A surface that mixes glutamates with aromatic and aliphatic side chains poses a chemical problem: a binder must cover the greasy parts without leaving charges or backbone polar groups buried and unpaired. Here that surface consists mostly of strands and loops of a response regulator from Bacillales, possibly a single domain of it, and the binder is a 63-residue minibinder with two helices. All structures and binding outcomes below are computed, not measured.

Target sequence: MKIHLTINSALEETEIHIHAKEYNEHIEKLMKQLQAVQTTMLDGYLQQEIHLIKITDIYSVYAEGAKVFLQTEEQEFESKRKLYELEAQLAKDFARVSKSTLVNINKISSIQMGKIGATELLLENDVSIHVSRKYLKELKRQLGIGREL

Starting binder: MPEYLERQLRRIESFFRELEEMIRAGRAGEEEFKGLFIDFKYLAYFFRKALEAYLEEARRRRQ

Predicted structure:
Amino acid sequence: MKIHLTINSALEETEIHIHAKEYNEHIEKLMKQLQAVQTTMLDGYLQQEIHLIKITDIYSVYAEGAKVFLQTEEQEFESKRKLYELEAQLAKDFARVSKSTLVNINKISSIQMGKIGATELLLENDVSIHVSRKYLKELKRQLGIGREL
Amino acid sequence: MPEYLERQLRRIESFFRELEEMIRAGRAGEEEFKGLFIDFKYLAYFFRKALEAYLEEARRRRQ
Repeated sequence: MKIHLTINSALEETEIHIHAKEYNEHIEKLMKQLQAVQTTMLDGYLQQEIHLIKITDIYSVYAEGAKVFLQTEEQEFESKRKLYELEAQLAKDFARVSKSTLVNINKISSIQMGKIGATELLLENDVSIHVSRKYLKELKRQLGIGREL
Repeated sequence: MPEYLERQLRRIESFFRELEEMIRAGRAGEEEFKGLFIDFKYLAYFFRKALEAYLEEARRRRQ
């Protein structure tokens, strides 16, 4: 394994980029060790590279076909984990909004409960995401909103 | 980069297929339509981001 270190004083934070031919048991062990040091990072794939992505940079997680993607503001990364696994692992930071999508709770700026019943989550980048009716009750419970007093 | 843009395009294409099926089945009521509109705006936002990234990369390659 080759290790290269580059110091760039213009960086706002340290970055780790891992280049590997495949995701094998050795890489999995390395990712676990790095995650133990970095308490809020996920591994994601882009063009044969393994990226460590801060949870705070992820807006949503979605499934397309058999694959799962971590959506950031500018890019997306493939996750090797299934949507339900990420939902369980990230339960403090993410909530299910549909069959195929989790949203980052910490990126919600407001929640609109329309008279017509379509629930809209406004995110910090001023984009909105729709909450399917099936998932609304659990979302409210997870966010601690609700109901009345 | 072309893969990211293509995936976002596929998400939009799938959205319109689902919309057509919903209309054909008579399931597109006012609540469903509002939800679909929110979903479309969400997809359009990230498609635009993907297109911007693609165009920026294309500019760099030509320099």

Each mutant is built on the best design so far, called the parent sequence, and is compared with it.

The first swap is R11S, in helix 1 of the binder, where the arginine rests against target Y62. When modeled, it appears to impair binding, so R11 stays. The mutant has no reliable placement on the target, which leaves no new contacts to inspect. Serine is probably too short to cover the tyrosine ring as arginine can.

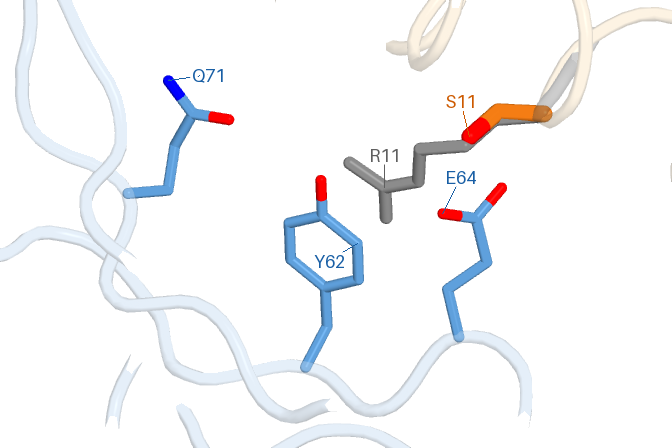
R11S overlaid on the parent's pose, with the old side chain in gray, the new one in orange and target Y62, E64 and Q71 in blue. These views use one predicted model apiece and draw its polar contacts as dashes; the text follows the consensus of the predictions, so the two can differ.

One turn earlier, R7M replaces an arginine that lies against target F69 and forms salt bridges with target E64 and E76. After this swap, the binder is predicted to bind more loosely, and R7 is kept. How the mutant docks is uncertain. Methionine offers a long chain for the phenyl ring but no charge for the glutamates, which may explain the loss.

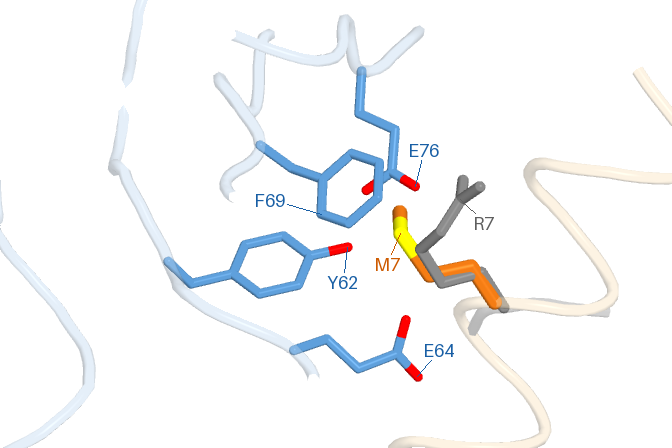
R7M overlaid on the parent's pose, beside target Y62, E64, F69 and E76.

A50S adds a hydroxyl to a helix 2 alanine that has no consistent contact with the target. Relative to the parent sequence, this mutant is expected to bind better. The serine hydrogen bonds to the backbone of target E74, a plausible source of the gain, since loops often expose backbone groups to a small polar partner. Helix 1 contacts shift too: binder Q8 now leans on target E76, while binder Y4 leaves target Q71, Q75 and E76 and meets target L46 and Q47. A50S is carried forward.

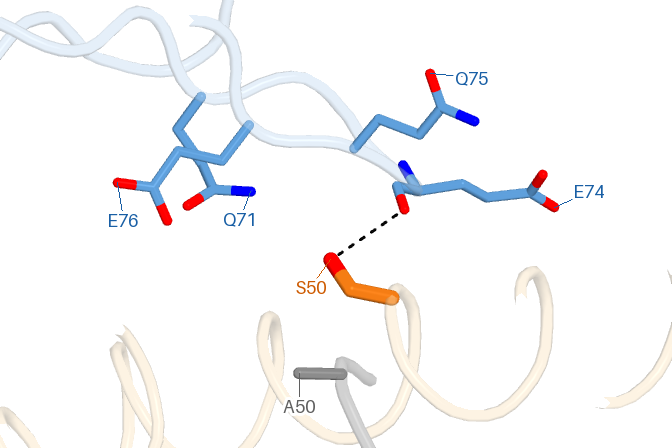
A50S with target Q71, E74, Q75 and E76.

Q8M changes the helix 1 glutamine that leans on target E76. Once it is made, the binder is predicted to grip far more loosely than the parent sequence, so Q8 remains. No dependable bound arrangement emerges. An amide can donate a hydrogen bond to a carboxylate, whereas methionine would presumably screen it from water and give nothing back.

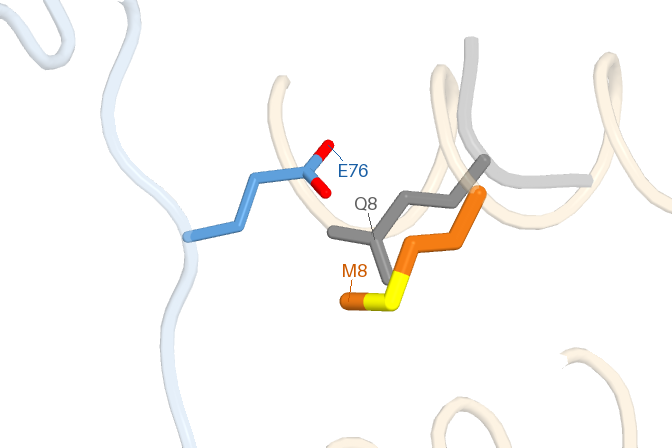
Q8M next to target E76.

Y4L replaces the helix 1 tyrosine that sits against target L46 and Q47. The predicted affinity shows a steep decline, and the swap is dropped. The mutant cannot be placed with confidence. Leucine is hydrophobic, so greasiness alone seems insufficient here; the tyrosine's reach, flat ring or hydroxyl may be needed.

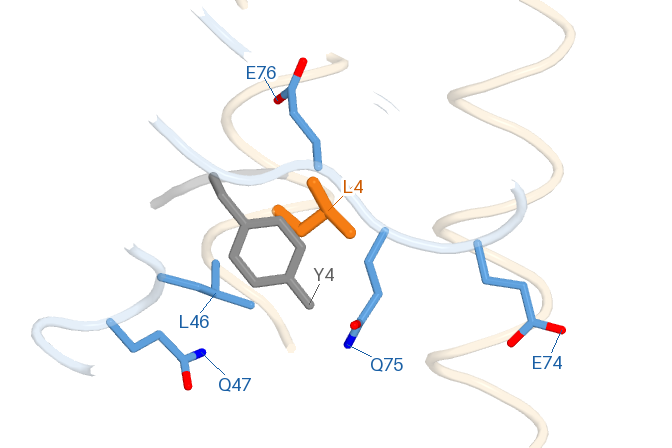
Y4L among target L46, Q47, E74, Q75 and E76.

Y45F/F46H alters neighbors in helix 2. Binder Y45 hydrogen bonds to target E73 and touches target N125 and V127, while binder F46 nestles among target Y59, Q71, T72, E73 and V127. What this pair does to predicted binding is reduce it sharply, and neither swap is kept. The bound position becomes unclear. Removing the hydroxyl forfeits a hydrogen bond, and histidine brings polarity to a partly nonpolar patch, but the two effects cannot be separated.

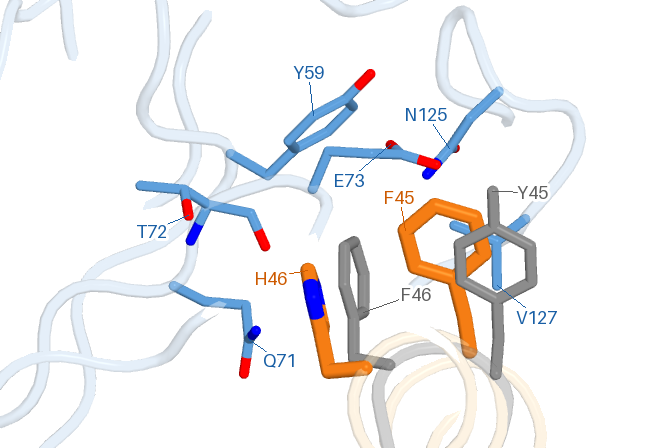
Y45F/F46H overlaid on the parent's pose, with target Y59, Q71, T72, E73, N125 and V127.

Y4K puts a positive charge in place of the tyrosine that meets target L46 and Q47. As modeled, it appears to impair binding severely, and Y4 stays. Again there is no trustworthy docking. Although target glutamates lie nearby, a flexible cation evidently fails to stand in for the tyrosine, just as leucine does, which suggests that the phenol ring itself matters.

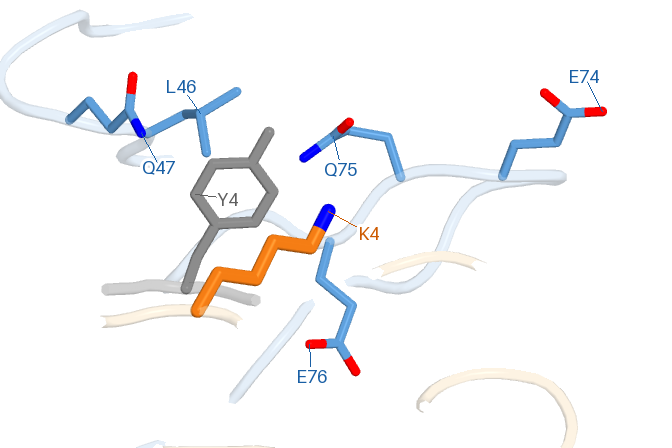
Y4K among target L46, Q47, E74, Q75 and E76.

K41L changes a helix 2 lysine that only grazes target V127. After this swap, the binder is predicted to bind far more loosely, so the lysine is retained. The mutant finds no convincing position, and so slight an original contact does not explain so large a loss.

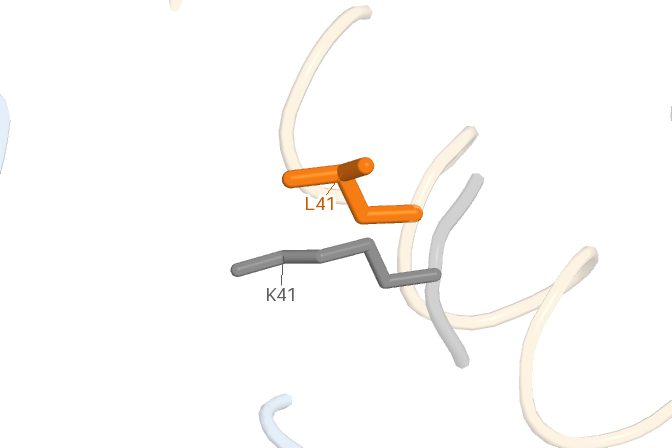
K41L, with no target residue close enough to be drawn.

E31T shortens a helix 2 glutamate that touches target G117 and A118 and forms a salt bridge with target R133. Relative to the parent sequence, its computed binding is about the same, and E31 stays. Threonine preserves the contacts with the loop and loses the arginine. That salt bridge may be worth little, as is common when water competes for both charges.

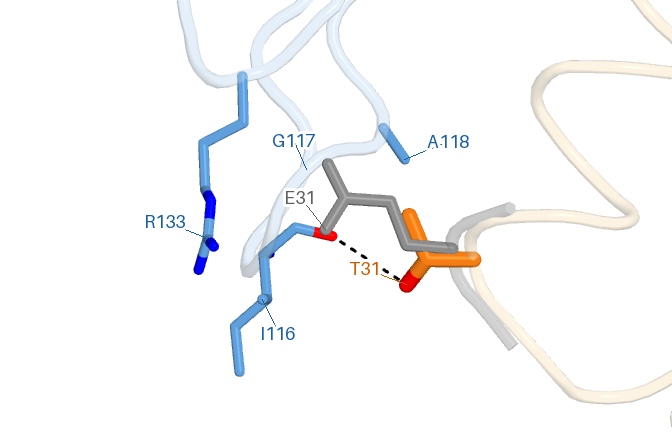
E31T with target I116, G117, A118 and R133.

I38L moves a methyl branch in a helix 2 residue that lies across the target's strands at E120, S128, I129 and H130. With it in place, the binder is expected to hold the target much more loosely, and I38 is kept. No well-defined complex results. The two side chains are isomers, so shape is the likely cause: isoleucine branches next to the backbone, and leucine carries its bulk farther out.

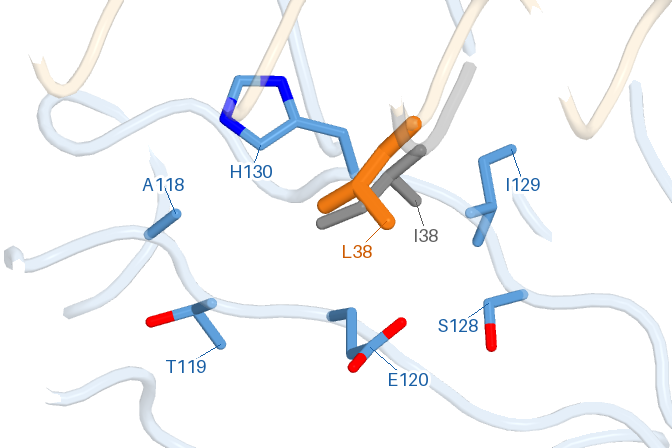
I38L with target A118, T119, E120, S128, I129 and H130.

P2D/Y4S changes a proline in the binder's opening loop, which just brushes target Q47, along with the tyrosine resting on target L46 and Q47. Computed affinity falls far below that of the parent sequence, and both swaps are discarded. The mutant's placement is unreliable. Loss of the ring would fit the other results at position 4, though the aspartate may contribute.

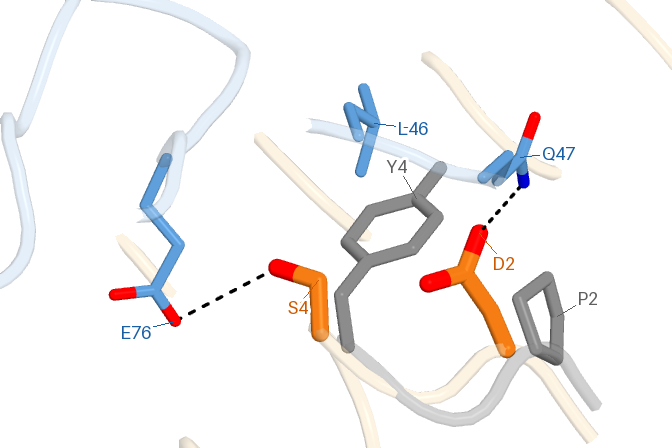
P2D/Y4S near target L46, Q47 and E76.

F46I replaces the helix 2 phenylalanine that contacts target Y59, Q71, T72, E73 and V127. Its predicted effect on binding is a large reduction, so the parent sequence is unchanged. There is no credible pose from which to read contacts. Isoleucine is still nonpolar, so the difficulty may be that its branch near the backbone fits this patch poorly.

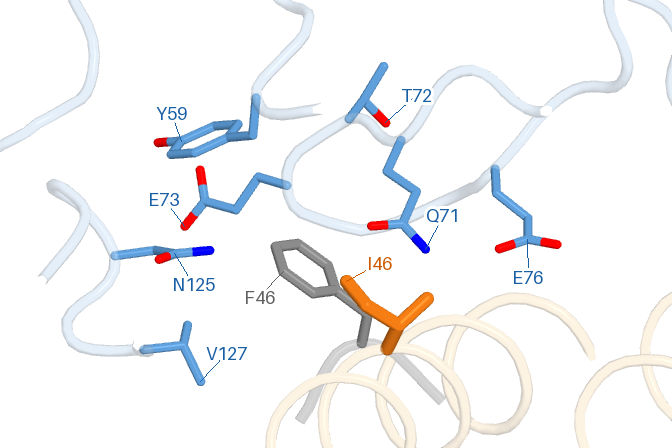
F46I with target Y59, Q71, T72, E73, E76, N125 and V127.

D39N neutralizes a helix 2 aspartate that touches target H130 and hydrogen bonds to its backbone. As modeled, this swap appears to enhance binding. Asparagine keeps the hydrogen bond, although it no longer packs against the histidine. With no contact gained, the benefit may come from the charge: a neutral amide is cheaper to bury, is not repelled by an acidic surface, and can both donate and accept hydrogen bonds. D39N joins A50S in the parent sequence.

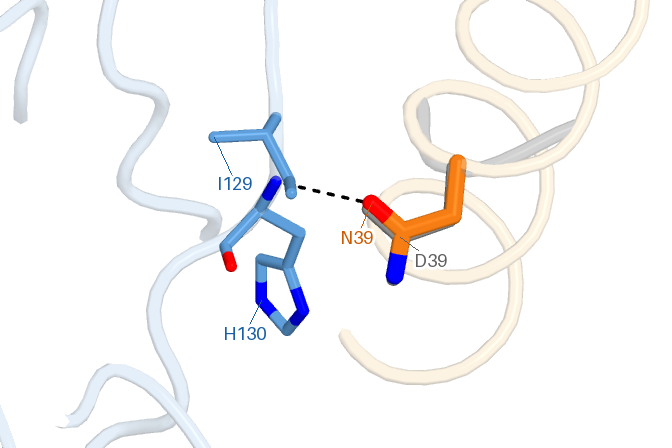
D39N beside target I129 and H130.

Y42M/S50Q changes two hydrogen-bonding residues in helix 2. Binder Y42 bonds to target S60 and covers target V127 and I129, and binder S50 bonds to the backbone of target E74. After both swaps, the binder is expected to bind about as before, and neither is adopted. Methionine still covers V127 and I129 and adds target Y62, while glutamine reaches the backbone of target E76. Binder L43, Y45 and F46 gain contacts with target Y62, the E73 backbone and E74, respectively. Meanwhile, binder R7 loses its bonds to target Y62 and E64, and binder Q8 comes away from target E76. Gains on one helix may offset losses on the other.

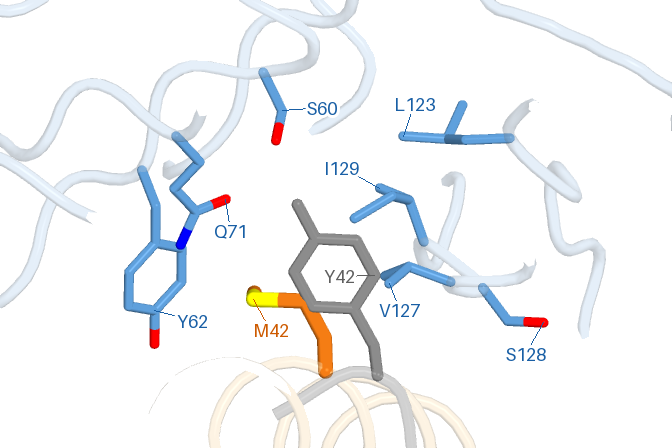
Y42M with target S60, Y62, Q71, L123, V127, S128 and I129.

L43H replaces a helix 2 leucine that makes no lasting contact in the parent sequence. Once it is made, the binder is predicted to grip the target more tightly. Histidine settles against target Y62, and a polar ring plausibly suits a tyrosine with polar surroundings. The gain comes even though binder R7 loses its hydrogen bond to that tyrosine and its salt bridge to target E64, and binder F46 loses touch with target V127. L43H is carried forward.

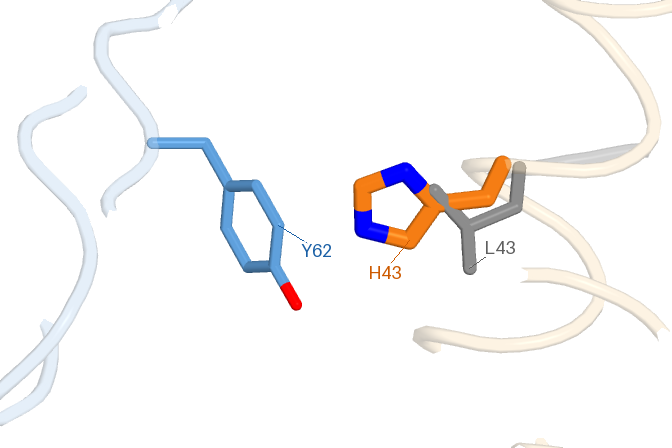
L43H next to target Y62.

K34Q/F46L, also in helix 2, changes a lysine that skims the target loop at I116, G117 and A118, and the phenylalanine that now contacts target Y59, Q71, T72 and E73. Predicted affinity improves over the parent sequence. Glutamine hydrogen bonds to the backbone of target A118, while leucine retains only target Q71. Binder Y4 also picks up target Q75, and binder Y42 presses against target S60 and L123. The new hydrogen bond and a closer seating of the helix are both possible causes, so neither swap can take sole credit. Position 46 evidently can do without a ring, at least in this setting. Both swaps are kept.

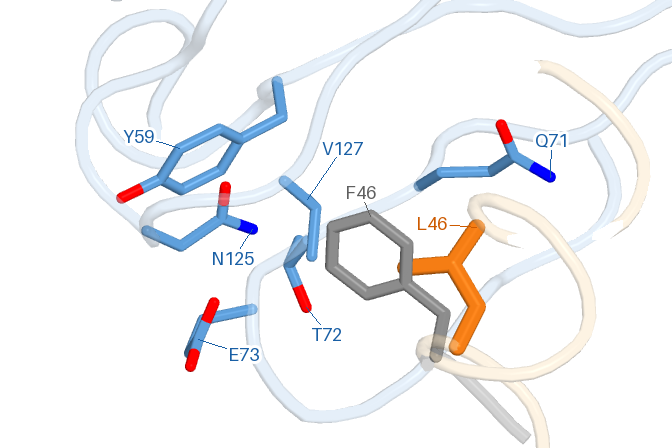
F46L with target Y59, Q71, T72, E73, N125 and V127.

G35A/I38L adds a methyl to a helix 2 glycine in faint contact with target A118 and H130, and reshapes the isoleucine lying on target E120, S128, I129 and H130. What the pair is expected to do to binding is reduce it, and neither swap is kept. Alanine touches H130, but leucine holds only E120 and H130. Binder N39 loses its backbone hydrogen bond, and binder Y42 loses target S128. Leucine probably seats the helix less well on this strand, in keeping with I38L alone, while the alanine's own effect is unknown.

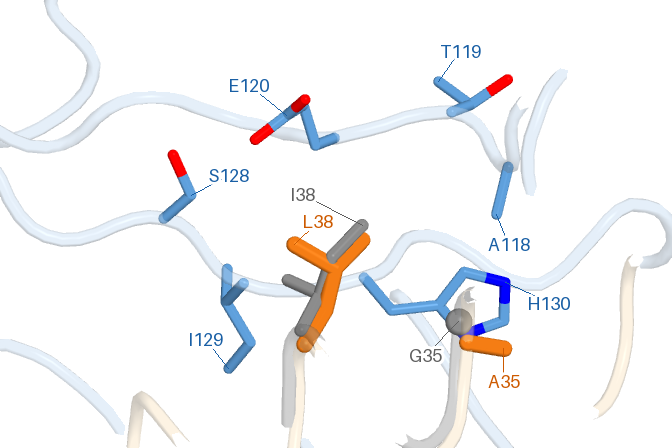
G35A/I38L with target A118, T119, E120, S128, I129 and H130.

The best design overall carries K34Q/D39N/L43H/F46L/A50S. It is predicted to bind far better than the starting binder, and its interface is modeled with confidence.

Final binder: MPEYLERQLRRIESFFRELEEMIRAGRAGEEEFQGLFINFKYHAYLFRKSLEAYLEEARRRRQ

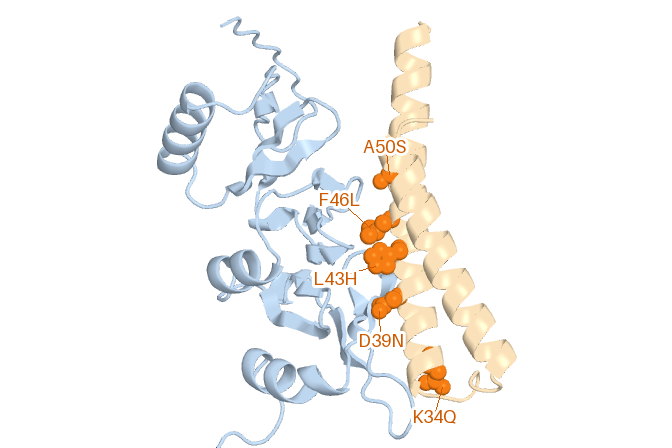
The final complex, with the target in pale blue, the binder in pale orange and the side chains that differ from the start as orange spheres.

For this target, the predictions favor a helix 2 that fits closely against the strands. Binder I38 supplies a beta-branched shape over target S128, I129 and H130. Binder Y42 and Y45 cover the nonpolar patch around target V127 while bonding to target S60 and E73, although methionine is tolerated at 42 alongside S50Q. Histidine at binder position 43 suits target Y62, and position 46 accepts phenylalanine or, together with K34Q, leucine.

Around this core, the predictions favor neutral hydrogen-bonding side chains. Binder Q34 and N39 reach the target backbone at A118 and H130, and binder S50 bonds to target Q75 in the final model. Positive charges meet the acidic patch: binder R7 pairs with target E76, R11 with target E64 and E76, and K49 with target E73. Helix 1 also does best with tyrosine at 4 and glutamine at 8, whereas the salt bridge made by binder E31 appears dispensable.

The changes to avoid, by these predictions, are trading R7 or R11 for uncharged residues, removing the ring at 4, and placing methionine at 8, leucine at 38 or 41, isoleucine at 46, or the Y45F/F46H pair. At the nonpolar positions, the model appears to care about the shape of a side chain as well as its hydrophobicity.